# Shaping a nanobody interface against a DUF86 protein

The target is a DUF86 domain-containing protein from Rufibacter.

Target sequence: MRNKQGDVQRLQHIADAISDIEAFTKGVTFDSFSSNRMMVLACVKCFEIIGEAAGHLSEETKAEYTSIDWRNVKAFRNLMVHEYFKVSDRLVWQIIESNLPDLKRVVAKAIAALNTNLD

Starting nanobody, numbered sequentially along its chain: QVQLVESGGGLVQAGGSLRLSCAASGSSIRDSDMGWYRQAPGKQRELVATILGADIIPYADSVKGRFTISRDNAKNTVYLQMNSLKPEDTAVYYCRHILYVDGAYQYYWGQGTQVTVSS

Folding the sequences together gives this model.
Amino acid sequence: MRNKQGDVQRLQHIADAISDIEAFTKGVTFDSFSSNRMMVLACVKCFEIIGEAAGHLSEETKAEYTSIDWRNVKAFRNLMVHEYFKVSDRLVWQIIESNLPDLKRVVAKAIAALNTNLD
Amino acid sequence: QVQLVESGGGLVQAGGSLRLSCAASGSSIRDSDMGWYRQAPGKQRELVATILGADIIPYADSVKGRFTISRDNAKNTVYLQMNSLKPEDTAVYYCRHILYVDGAYQYYWGQGTQVTVSS
């Protein structure tokens, strides 16, 4: 019960951070993204939030949603570290384009399932 | 205690190849952030390639298509295959391991291995 309740909150943090990234990058091209350091850093901070929350998800929840490689999601928190060592803006952009749509869909499904099962 | 030991450096002609190895002890490299950095004389240390999480592998633009990072979890070793070497690749190459300990990043670096590419 504690893991189930805590997972809903963690998944909600992930969903909110994804919503923020989508809002920041709506209608934005890669060229605009890469020349806007504030936008890049804001997105990287959101990925740190996503990775931290994913790192605290229960093994039960992660085992139910194997279409997501949660090891990669947890690693998103490390993008902030790589910024000081010139992490490519292209990497951050590729993660936005390649990983977020599926993660968003799975997180929404997981939240719905966990809310249905609450006492 | 975490230790990283690089090997495989040396002198090579332009167009040649080298394979660097980084053997880790004291901590598993499985599903962790392992990377290669390099530092040329008078320049800042820069990212060459990293394995982020399970299988997201960013490369510096200057080495894409020429360098390949990989790992062997059974040997607790990460590799950098360097092909089509150029004089600009001359640097000390460092292996790096990032761990999350008590909410903070812990960085572990190897001693470095010299790569010299002659024209």

Every structure and binding outcome here is a computed prediction, and none has been checked by experiment.

## CDR2 and the target's helices

The first design makes T50->L and I56->T in the nanobody's CDR2 loop, and it is a poorer predicted binder than the start. Originally, T50 rests against target H82 and I56 against target N72. The mutant cannot be placed reliably on the target, so its contacts offer no explanation. The starting sequence remains the working design.

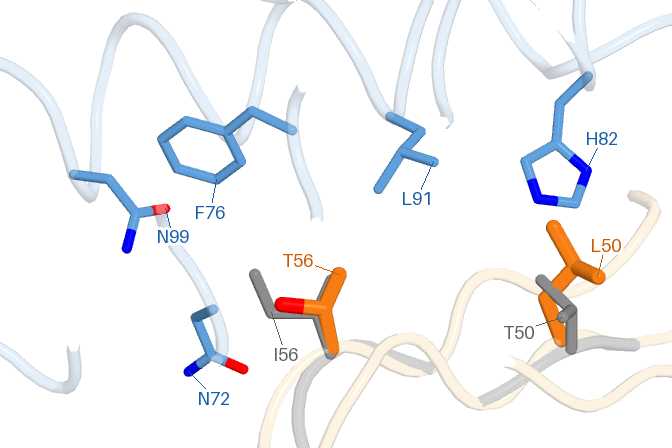
T50->L and I56->T overlaid on the earlier pose near target H82 and N72, with old side chains gray, new ones orange and target residues blue. Only one of the repeated predictions is pictured each time, with dashes for its possible hydrogen bonds; some don't hold up in repeat predictions, and the text doesn't count them.

With D55->N and P58->F, also in CDR2, predicted binding is stronger. D55 hydrogen bonds to target N72 but puts a negative charge near target D69. Neutral asparagine keeps the bonds and probably relieves that repulsion. F58 extends proline's contact with target L91 to R90, and the backbone of binder I57 gains a hydrogen bond to target Q94. Either mutation could account for the gain, and both enter the working design.

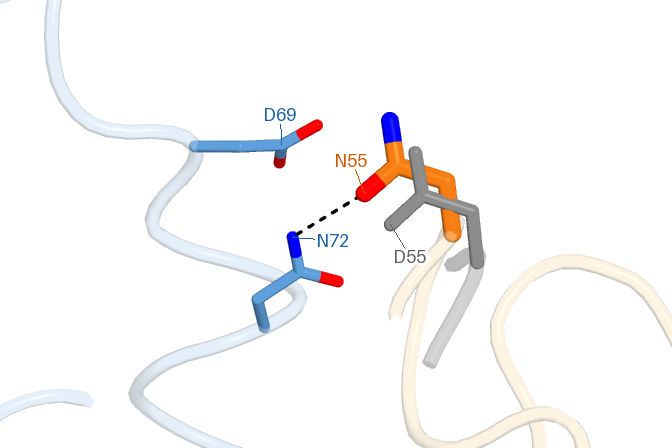
D55->N beside target D69 and N72.

Next come G53->Q and N55->L, which make a far poorer predicted binder, with no dependable model of the complex. In the working design, G53 only grazes target R71, N72 and A75, so glutamine may lack room or restrict the loop's turn. Leucine also cannot reproduce N55's side-chain hydrogen bond to target N72. Neither is kept.

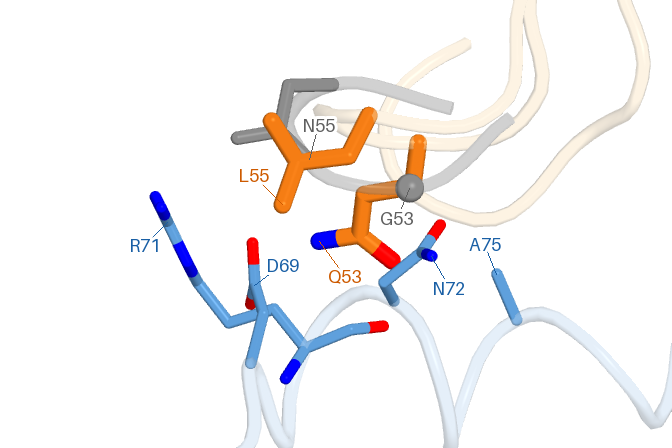
G53->Q and N55->L near target D69, R71, N72 and A75.

## CDR1 and CDR3, facing target R71 and V81

Pairing D31->N in CDR1 with I98->V in CDR3 weakens predicted binding. N31 still lies against target R71, but without a charge it loses aspartate's salt bridge. The smaller V98 touches target V81 just as isoleucine does. The missing salt bridge is a plausible cause, though the two effects cannot be separated. The working design stays as it is.

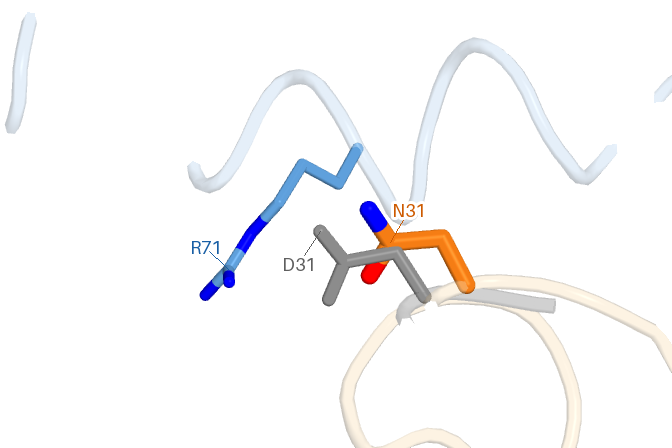
D31->N next to target R71.

Two CDR3 mutations, R96->G and Y105->N, give a better predicted binder. R96 only brushes target H82 and F85, and glycine makes no lasting contact. N105 stays against target N78 and V81 but gives up tyrosine's contact with target R77, including a hydrogen bond to its backbone. Elsewhere, binder D33 gains packing and a hydrogen bond with target N78, while binder R30 comes near the similarly charged target R71. This mixed exchange does not clearly explain the gain. Both mutations are carried forward.

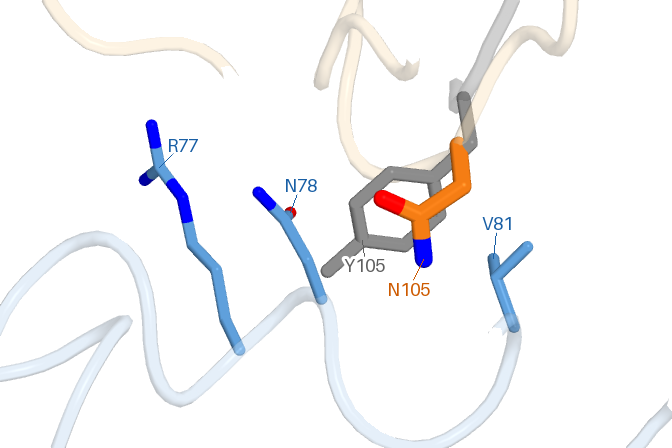
Y105->N alongside target R77, N78 and V81.

## From target D69 to the patch around L91

A54->F in CDR2, together with the CDR3 reversal G96->R, makes predicted binding much weaker. A54 touches target R71 and forms a backbone hydrogen bond with target N72, while G96 has no stable partner. The mutant's placement is too uncertain to show what changes, and earlier designs do accommodate R96. Both mutations are dropped.

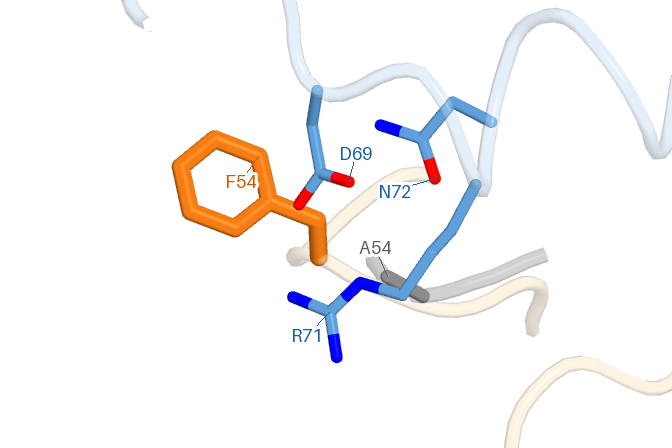
A54->F overlaid on the earlier pose by target D69, R71 and N72.

Combining T50->L with A54->F yields a better predicted binder. L50 keeps threonine's contact with target H82. F54 retains alanine's contacts and also reaches target D69, plausibly covering more surface. Binder D33 now packs against target H82 and binder Y107 hydrogen bonds to the backbone of target V81, although D33 loses target N78 and binder Y100 loses its hydrogen bond to target E52.

Both mutations join the working design. Each has already appeared in a poorer predicted binder, which shows how little a pair can reveal about either member.

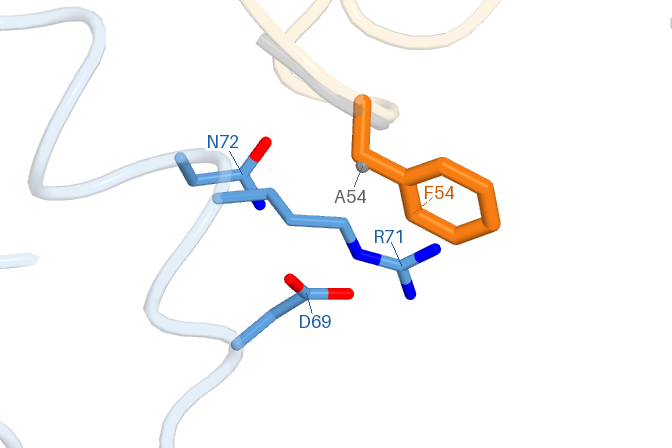
A54->F with target D69, R71 and N72.

Predicted binding is far weaker after L50->F and F58->V. F50 adds target L91 to leucine's contact with H82, but V58 touches only L91, whereas F58 spans target V87, R90 and L91. Binder R45 also loses target F85, and binder Y107 its hydrogen bond to target V81. A ring at 50 apparently cannot stand in for one at 58, and the pair is discarded.

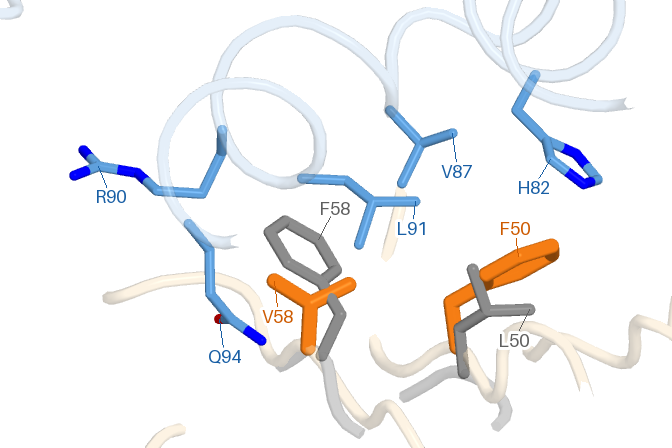
L50->F and F58->V among target H82, V87, R90 and L91.

The design with D31->M and F58->L is a much poorer predicted binder, and its position on the target is unresolved. Methionine cannot form D31's salt bridge to target R71, and leucine may cover less of target V87, R90 and L91 than phenylalanine does. The working design keeps D31 and F58.

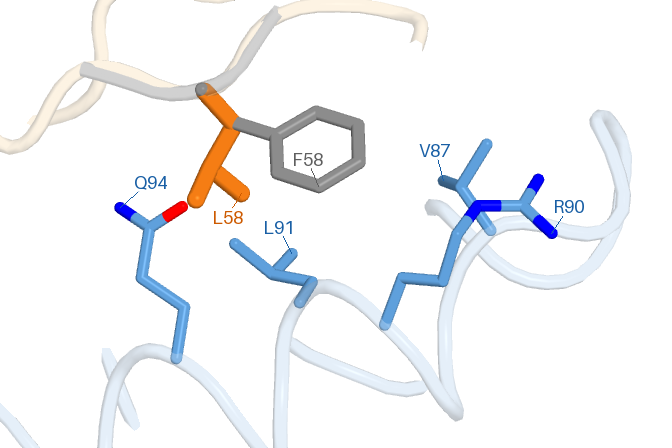
F58->L overlaid on the earlier pose near target V87, R90 and L91.

## The CDR2 turn and its flanks

F54->K and N55->H leave predicted binding far weaker, with no trustworthy arrangement to inspect. Lysine might seem suited to target D69, but F54 also lies against target R71, which could repel a positive charge. Histidine may not match the geometry of N55's hydrogen bonding to target N72. Neither mutation is adopted.

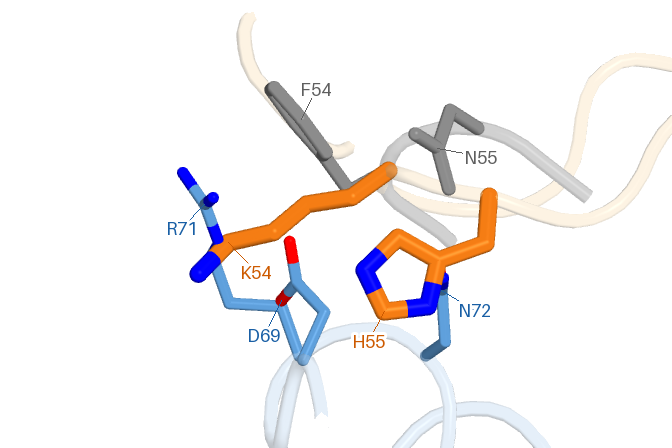
F54->K and N55->H overlaid on the earlier pose by target D69, R71 and N72.

Introducing F54->R and I56->E produces a much poorer predicted binder that cannot be positioned with confidence. Arginine replaces the ring beside target D69 and R71, and glutamate replaces a nonpolar contact with target N72 and F76. Shielding these charges from water may cost more than any new pairing returns. Both are left behind.

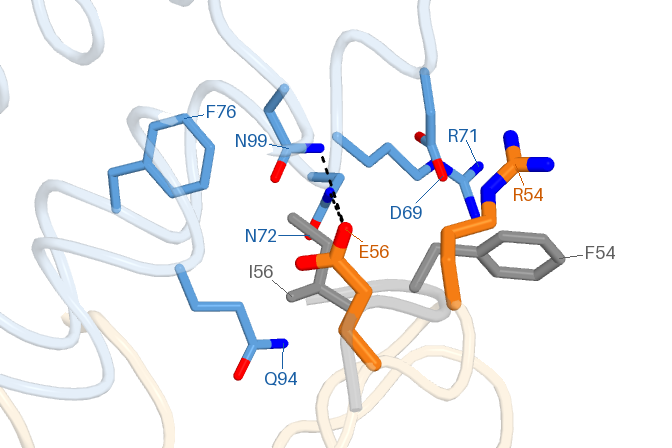
F54->R and I56->E near target D69, R71, N72 and F76.

With L52->T and F58->E, predicted binding is again far weaker. L52 normally nestles against target A75, F76 and L79, and F58 against target V87, R90 and L91. The new contacts are uncertain, but polar replacements probably suit these largely hydrophobic patches poorly. The working design is unchanged.

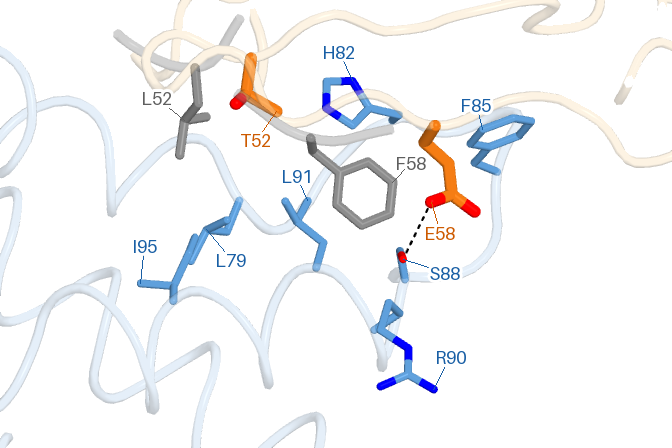
L52->T and F58->E with target L79, H82, R90 and L91.

L52->F plus F54->D also makes a far poorer predicted binder, without a reliable bound structure. Phenylalanine is hydrophobic but may be too bulky for leucine's place against target A75, F76 and L79. Aspartate at 54 removes the ring and could repel target D69. Neither is retained.

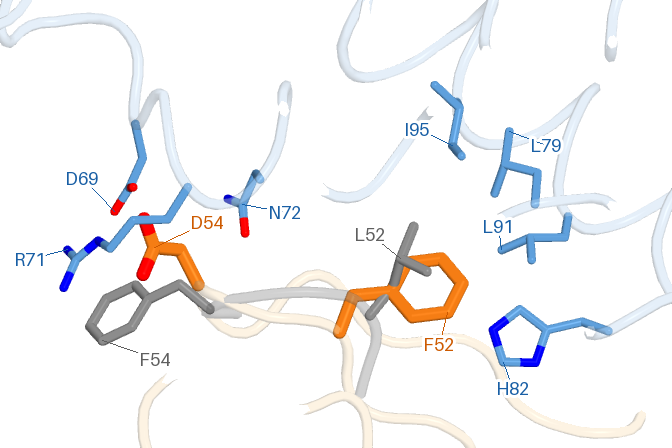
L52->F and F54->D overlaid on the earlier pose near target D69, R71 and L79.

Making I56->Y in CDR2 and N105->I in CDR3 greatly weakens predicted binding. I56 touches target N72 and F76. Tyrosine keeps N72 and loses F76, while reaching target I95 and hydrogen bonding to target Q94 and N99. I105, like asparagine, touches target V81. However, binder D31 loses its packing and salt bridge with target R71, and binder L52 loses target L79. The local gains seem to come at the expense of more useful contacts, and the pair is set aside.

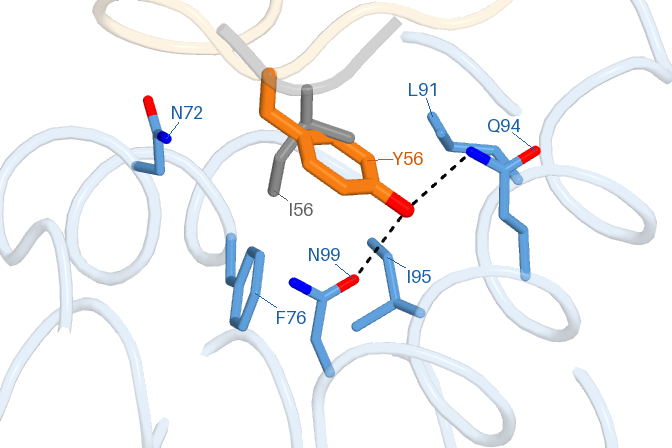
I56->Y among target N72, F76, Q94, I95 and N99.

A design carrying L50->S and F58->W is a much poorer predicted binder, and no clear binding orientation emerges. Serine offers target H82 less surface than leucine does, while tryptophan may overfill F58's site on target V87, R90 and L91. L50 and F58 stay.

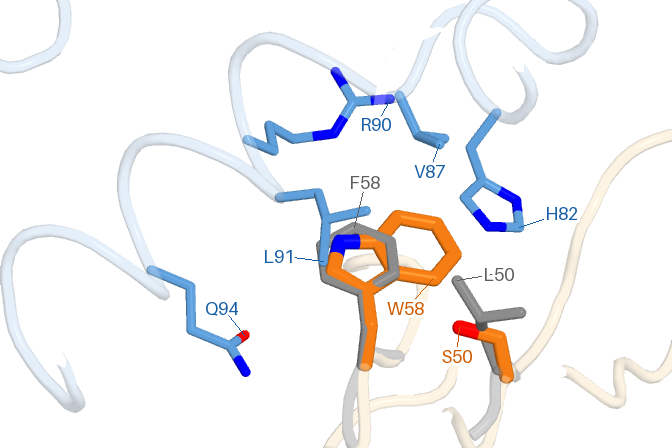
L50->S and F58->W overlaid on the earlier pose by target H82, V87, R90 and L91.

Predicted binding falls sharply with G53->F and F54->E, and the complex cannot be modelled reliably. A ring at 53 may crowd target R71, N72 and A75, which glycine merely skims. Glutamate would trade F54's packing for a negative charge near target D69. Neither goes forward.

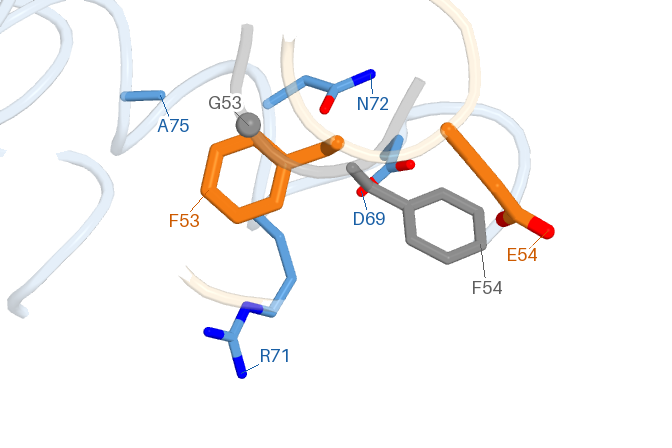
G53->F and F54->E near target D69, R71, N72 and A75.

## Polar side chains across the loops

In CDR1, D31->S and D33->Q give a far poorer predicted binder. D31 forms the salt bridge to target R71, and D33 packs against and hydrogen bonds to target H82. The mutant's contacts are unresolved, but removing both charges and changing the side chains' reach could loosen both attachments. The aspartates are kept.

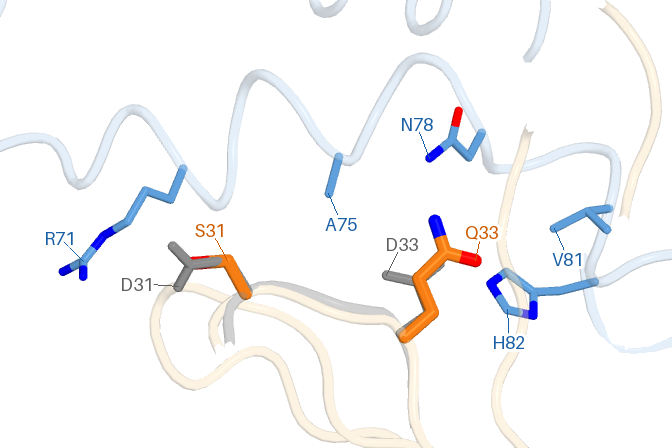
D31->S and D33->Q overlaid on the earlier pose near target R71, N78 and H82.

F54->Y in CDR2 and Y100->F in CDR3 make predicted binding much weaker. One adds a hydroxyl to the ring against target D69 and R71, and the other removes one from a residue that scarcely meets target R77 and N78. With no dependable structure, the large effect of such small changes is unexplained. Both are dropped.

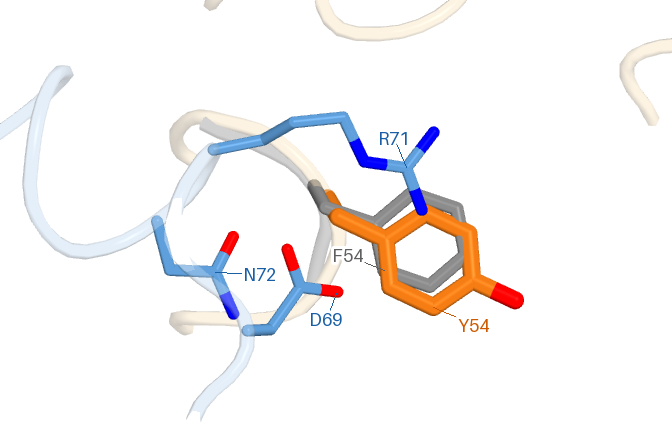
F54->Y beside target D69, R71 and N72.

The reversal N55->D, paired with Y100->N, gives a poorer predicted binder. D55 keeps its hydrogen bonds to target N72 but restores the likely repulsion with target D69. N100 lacks even tyrosine's faint contact with target R77 and N78. Binder D33 regains target N78, but binder F58 loses target V87 and binder Y107 its hydrogen bond to target V81. The pair is not kept.

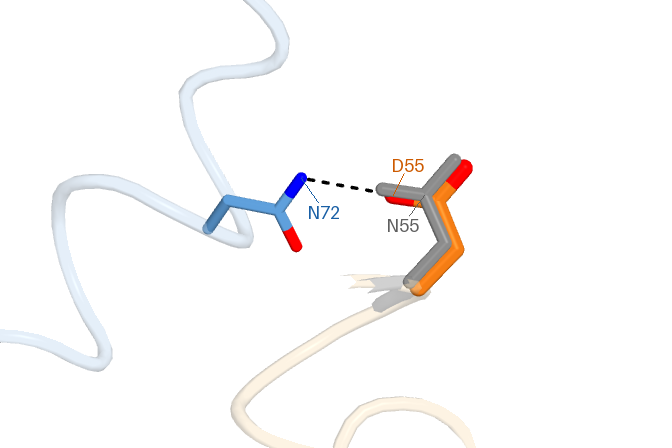
N55->D next to target N72.

## The whole interface

The best design carries T50->L, A54->F, D55->N, P58->F, R96->G and Y105->N. It is a far better predicted binder than the start, and its interface is modelled with confidence.

Its sequence is: QVQLVESGGGLVQAGGSLRLSCAASGSSIRDSDMGWYRQAPGKQRELVALILGFNIIFYADSVKGRFTISRDNAKNTVYLQMNSLKPEDTAVYYCGHILYVDGANQYYWGQGTQVTVSS

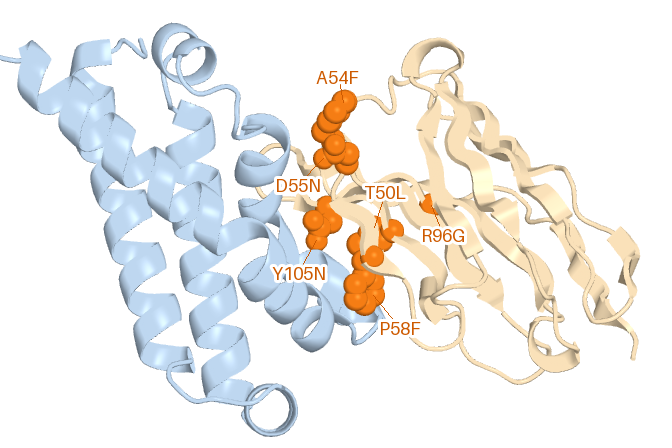
The whole final complex, with the target pale blue, the binder pale orange and side chains that differ from the start as orange spheres.

Because every mutation comes in a pair, preferences at single positions are inferences. In CDR2, the predictions favor well-fitted hydrophobic side chains: L50 on target H82, L52 on target A75, F76 and L79, I56 on target N72 and F76, and F58 across target V87, R90 and L91. At the turn they favor glycine at 53, phenylalanine at 54 over target D69 and R71, and a neutral asparagine at 55 that hydrogen bonds to target N72.

In CDR1 they favor keeping both aspartates, D31 for target R71 and D33 for target H82. In CDR3, the favored design has glycine at 96 and gathers I98, N105 and Y107 around target V81. The binder's framework completes the surface, with Y37, R45 and W109 against target F85 and L47 against target V87.

The predictions argue against charges at binder positions 54 to 56, bulk at 53, polar replacements at 52 and 58, and losing the D31 salt bridge. They also give no general reward for size: a larger side chain appears useful only when the rest of the interface can keep its main contacts.